# Tuning a nanobody against a GRAM domain protein

The starting design is a 118-residue nanobody that sits with all three CDR loops against the strands and loops of a GRAM domain-containing protein from Saprospirales.

Target sequence: MDMHSLSPIFTTPASLWDGIRQLPGTLELWGQEVVFRFANFKDSHLDLVIPISEIEIAEEYLVFDLARNGLRIESKGGRYDLFVLEDVPRFKHALAKELARLDSKS

Starting nanobody: QVQLVETGGGLVQAGGSLRLSCATSGFTLEDYAVGWYRQAPGKERELVASIPVIDLINYADSVKGRFTISRDNAKNTISLEMNSLKPDDTAVYYCNILDFHGRGVDNWGQGTQVTVSS

Every structure and outcome here is a computational prediction, with nothing measured at the bench. Residues are numbered sequentially along each chain, without an antibody numbering scheme.

In CDR1, D31 pairs its backbone with target Q22, and Y32 lies against target I20 and R21. In CDR2, V53 meets target Q22 and P24, while I54 and L56 cover the area around target L85. Target F64 is surrounded by the binder's A33, S50, P52 and L98. From CDR3, F100 reaches target W17, Y61 and L82, H101 hydrogen-bonds to target D65, and V105 touches target I20.

## Step 1: V53R

V53 in CDR2 rests on target Q22 and P24 and makes a backbone hydrogen bond to that glutamine. For the binder carrying V53R, predicted association is strongly disfavored relative to the starting design, which remains the current lead. No reliable pose emerges, so we can only infer that a long, charged side chain suits this spot poorly.

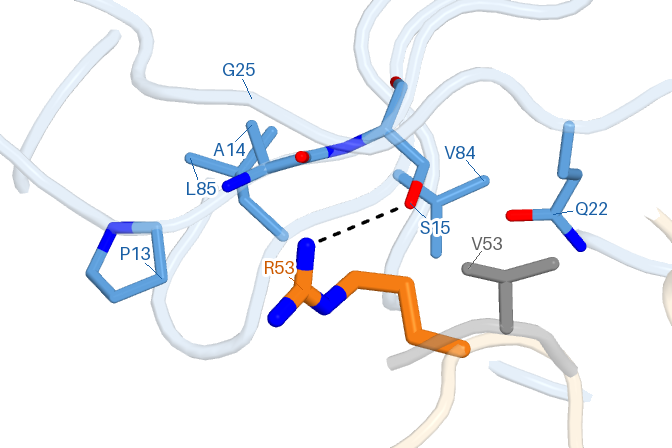
V53R, with the old side chain gray, the new one orange, and target residues including S15, Q22 and V84 blue. These views use one predicted model apiece and draw its polar contacts as dashes; the text counts only contacts that most of the models share.

## Step 2: A33V

A33 in CDR1 touches target F64. The binder bearing A33V is predicted to engage the target less tightly than the current lead does. Valine adds target W17 and Q22, but binder P52 loses target F64, and binder I54 trades target V84 and L85 for S15. The extra bulk probably displaces CDR2.

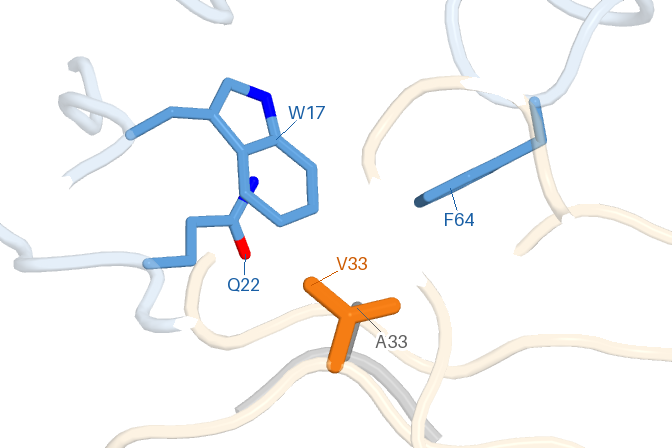
A33V beside target W17, Q22 and F64.

## Step 3: Y32G

Y32 in CDR1 leans on target I20 and R21. If the binder is mutated by Y32G, it is expected to bind far less strongly. The complex can no longer be placed with confidence. Glycine removes the ring's packing surface and loosens the backbone, and either could contribute.

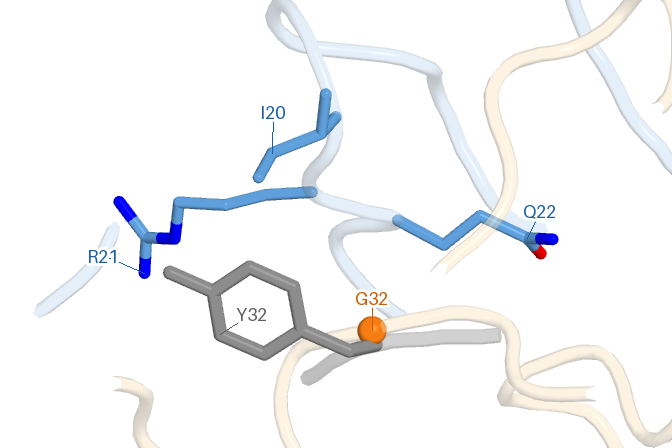
Y32G beside target I20, R21 and Q22.

## Step 4: V53E

Glutamate now replaces the valine lying against target Q22 and P24. In the prediction, V53E is a major setback for binding, and the pose is uncertain. Since both charges fare badly, the likely problem is taking a long, charged group out of water at a close contact.

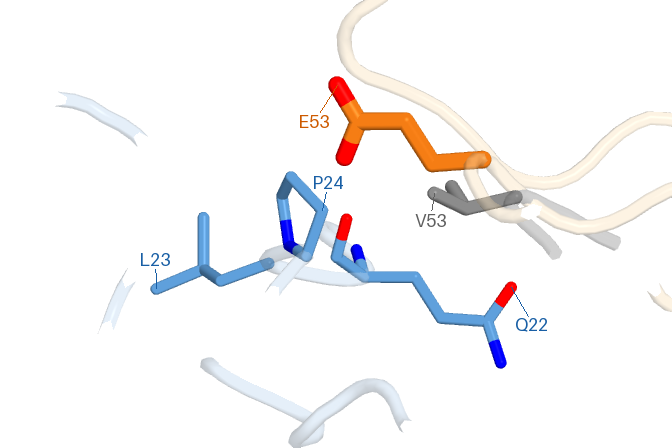
V53E beside target Q22, L23 and P24.

## Step 5: L98I

L98 in CDR3 is among the residues surrounding target F64. Should the binder carry L98I, its computed affinity holds about steady, and the current lead keeps leucine. Isoleucine touches the same ring, so a hydrophobic side chain of equal size seems to serve equally well.

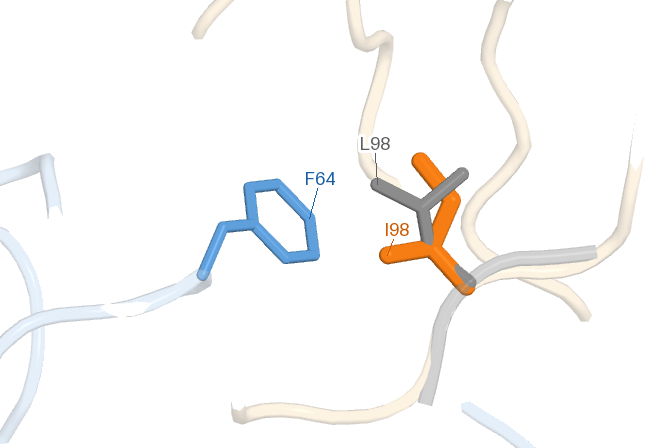
L98I beside target F64.

## Step 6: Y32D

This mutation puts aspartate where the tyrosine meets target I20 and R21. Per the model, Y32D probably lowers affinity. One might imagine a salt bridge to that arginine, but there is no dependable pose to support one. A short acid presumably cannot replace the ring's broad surface.

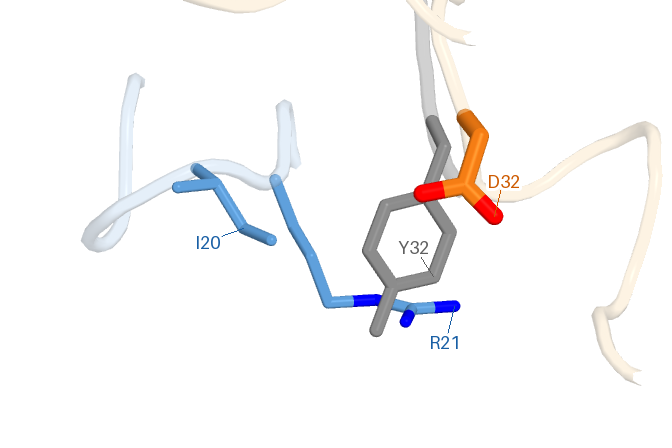
Y32D beside target I20 and R21.

## Step 7: Y32E

Glutamate offers a longer acid in place of the same tyrosine, next to target I20 and R21. With Y32E, modelled association is disfavored relative to the current lead. E32 finds no stable partner, binder D31 and V53 lose their hydrogen bonds to target Q22, and binder I54 leaves target L85. Binder N58 does pick up target A67 and N69, apparently without compensating. The tyrosine may help hold its neighbors in register.

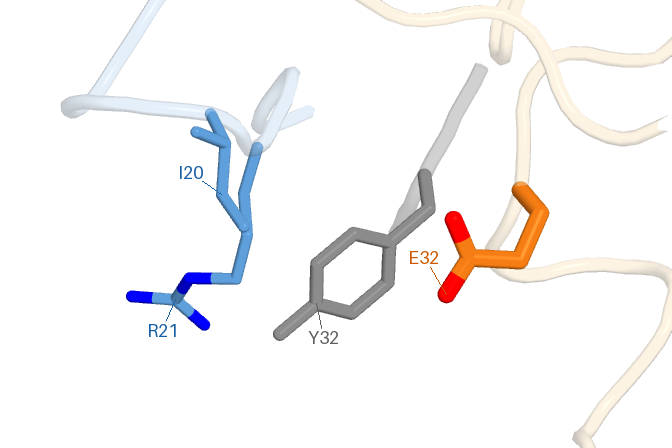
Y32E beside target I20 and R21.

## Step 8: I54V

I54 in CDR2 contacts target A14, V84 and L85. The binder bearing I54V is predicted to engage about as tightly as the current lead, so isoleucine stays. Valine sits against target S15 and P24 instead, while binder L56 and H101 lose packing with target N69 and D65, respectively. This patch seems to accept more than one arrangement.

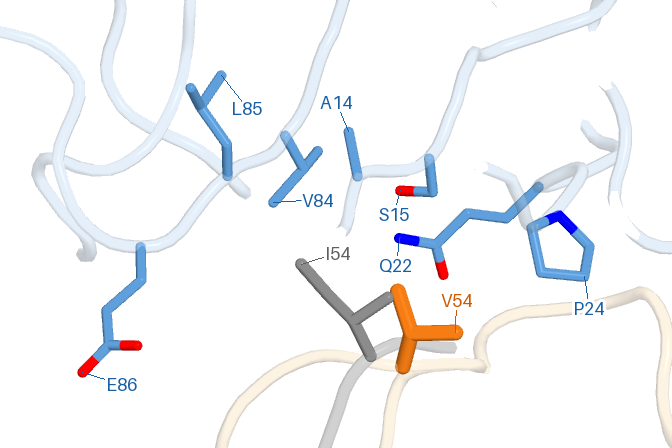
I54V among target A14, S15, P24, V84 and L85.

## Step 9: F100V

F100 in CDR3 lies against target W17, Y61 and L82 and pairs its backbone with target F64. With F100V, the binder is expected to bind more strongly, and it becomes the current lead. Valine keeps the backbone bond and both aromatic partners but gives up target L82, and binder I54 loses target L85. The contacts alone do not explain the gain, though a smaller side chain may fit with less strain.

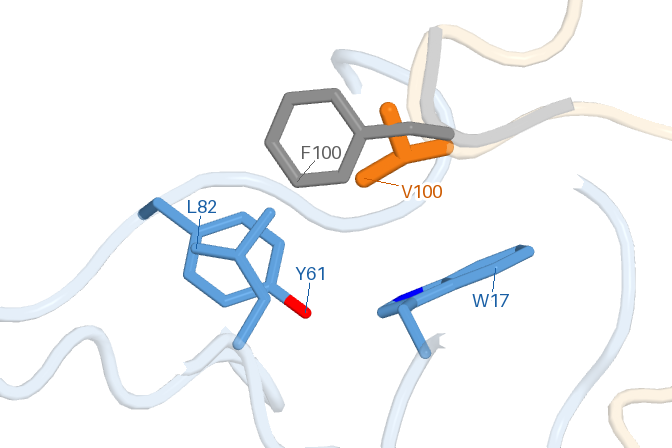
F100V beside target W17, Y61 and L82.

## Step 10: L56R

L56 in CDR2 covers target N69, L85 and E86. Introduced into this binder, L56R is a predicted setback. Arginine only grazes target N69 and E86, despite the latter's opposite charge. Binder D55 gains a hydrogen bond to target N69, but binder I54 loses target V84. Leucine's nonpolar packing appears to be worth more than the potential charge pairing.

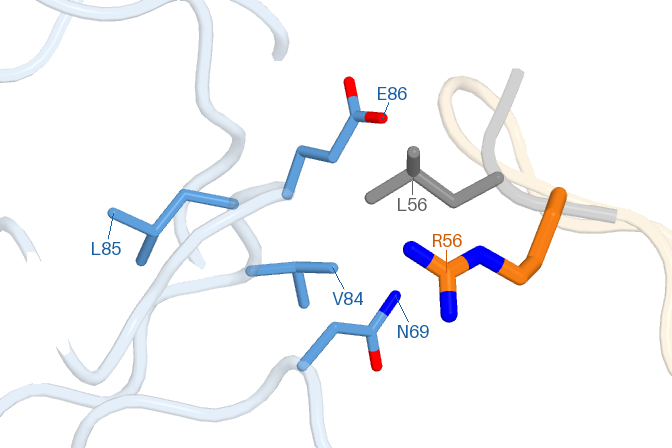
L56R beside target N69, V84, L85 and E86.

## Step 11: L98F

Here an aromatic ring replaces the leucine touching target F64. Should the binder carry L98F, its predicted affinity falls. The contact persists and binder P52 gains target V84, so lost contacts are not the explanation. Given that isoleucine is tolerated, the ring may simply be too large or rigid.

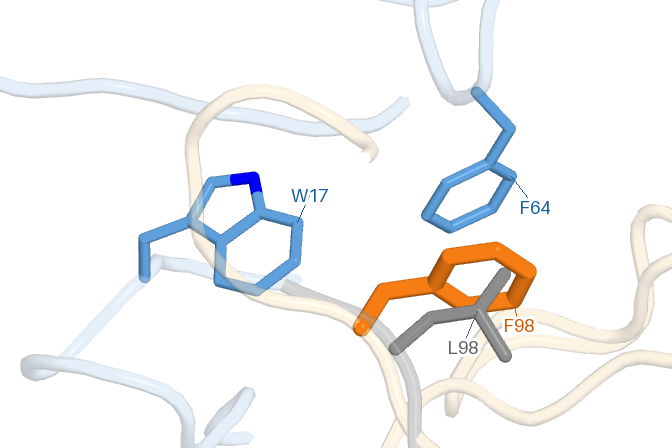
L98F beside target W17 and F64.

## Step 12: S50F

S50 in CDR2 also borders target F64. Per the model, S50F probably lowers affinity. Phenylalanine extends to target L66 and A67, while binder P52 gains target V84 and binder I54 gains target S15. These added contacts do not account for the decline, although they could reflect CDR2 shifting around an oversized side chain.

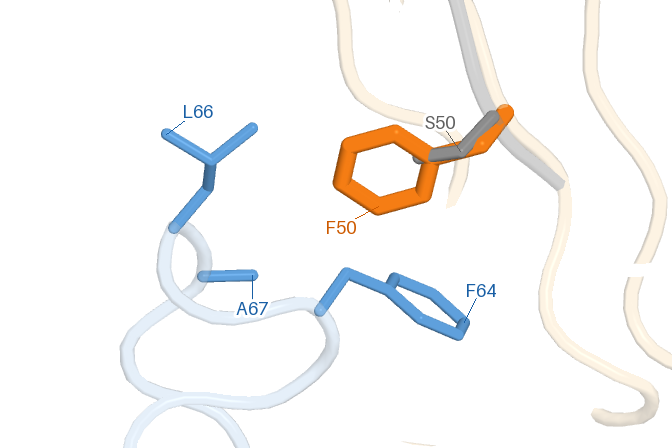
S50F beside target F64, L66 and A67.

## Step 13: V53P

Proline replaces the valine that touches target Q22 and P24 and hydrogen-bonds to the former through its backbone. For the binder carrying V53P, computed association is favored over the current lead, and the mutation is carried forward with F100V. Proline keeps both packing partners without the hydrogen bond. Binder D31 gains target L23, and binder P52 loses target F64. Unlike arginine and glutamate, proline is compact and uncharged, and it may also preshape the loop.

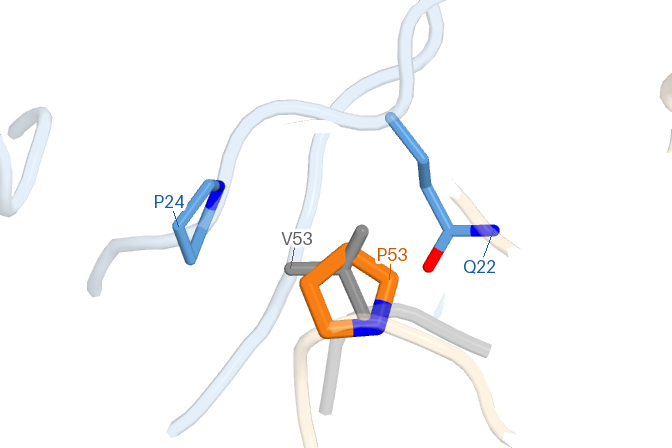
V53P beside target Q22 and P24.

## Step 14: E30S

In the current lead, E30 of CDR1 hydrogen-bonds to target N40. The binder bearing E30S is modelled to engage about as tightly, and the mutation is not kept. Serine loses that bond and just brushes target Q22 and P24. The bond probably contributes little, as is common where water competes.

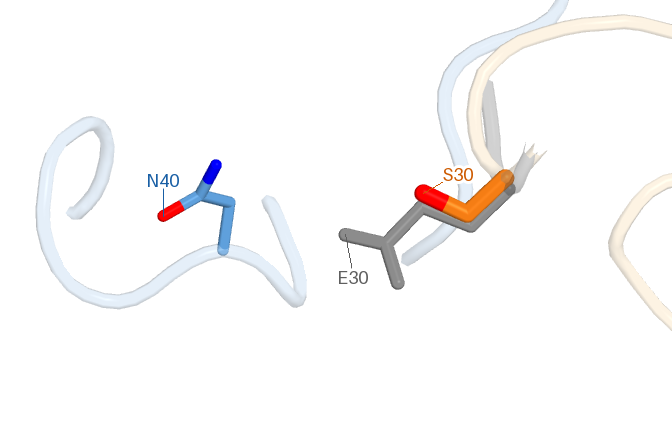
E30S with target N40.

## Step 15: D99S

D99 in CDR3 makes only glancing contact with target W17 and F64. If the binder is mutated by D99S, it is expected to bind less strongly. Serine skims the same residues, so the contacts offer no explanation. The aspartate might support the shape of CDR3.

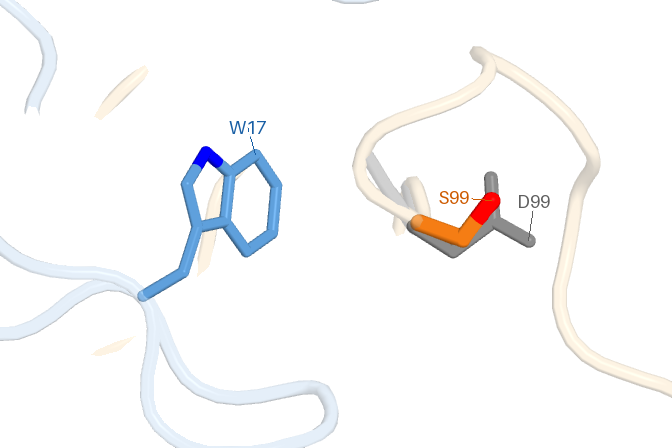
D99S with target W17.

## Step 16: P52N

P52 in CDR2 now has only a faint contact with target Q22. Introduced into this binder, P52N is a predicted improvement and joins the current lead. Asparagine settles against target Q22 and hydrogen-bonds to both it and target S15. Binder I54 exchanges target V84 for P13 and P24. The gain plausibly comes from giving two polar target residues an amide partner.

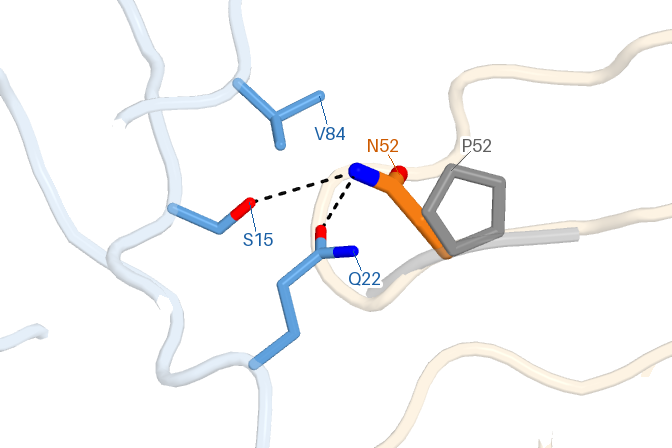
P52N beside target S15, Q22 and V84.

## Step 17: G102A

G102 in CDR3 scarcely reaches target F64. Should the binder carry G102A, its computed affinity falls. Alanine makes firmer contact with that ring, and binder L47 and N58 gain target L66. However, binder V100 loses its backbone bond to target F64, and binder H101 lets go of target D65. Glycine probably provides the room or backbone geometry those interactions need.

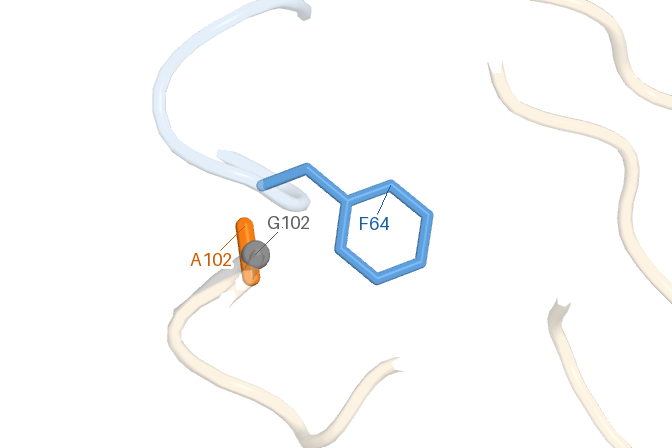
G102A beside target F64.

## The resulting design

The best design carries P52N, V53P and F100V. Its predicted binding is far better than the starting design's, and its interface is modelled with confidence.

Final sequence: QVQLVETGGGLVQAGGSLRLSCATSGFTLEDYAVGWYRQAPGKERELVASINPIDLINYADSVKGRFTISRDNAKNTISLEMNSLKPDDTAVYYCNILDVHGRGVDNWGQGTQVTVSS

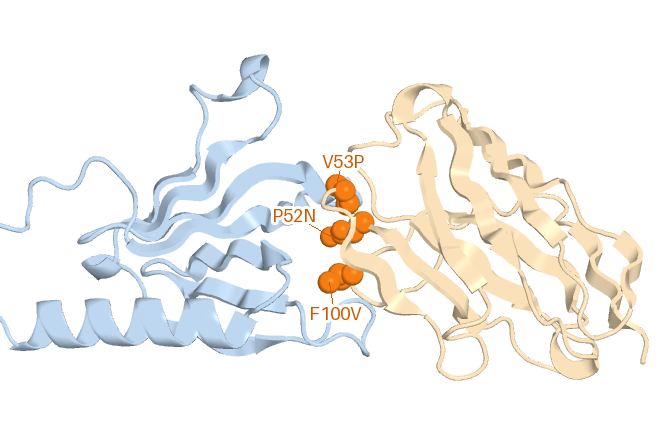
The whole final complex, with the target pale blue, the binder pale orange, and the side chains that differ from the start as orange spheres.

## What this target wants

The predictions favor a binder that holds two regions. The first centers on the target's Q22 strand. Here they favor backbone pairing from binder D31, tyrosine at 32, a hydrogen-bonding asparagine at 52 and a compact, uncharged residue at 53, with proline the best of those tried. Alongside, binder position 54 accepts isoleucine or valine, and 56 prefers leucine to arginine.

The second is the target's F64 loop, together with its W17 and Y61. Here they favor small residues at binder positions 33 and 50, leucine or isoleucine at 98, and valine over phenylalanine at 100. Binder D99 and G102 are best retained, as are the hydrogen bonds from binder V100 and H101 to target F64 and D65.

The predictions argue against charge at binder position 53, removing the ring at 32, and adding bulk around target F64. On this surface, they favor compact side chains and well-placed hydrogen bonds over simply touching more of the target.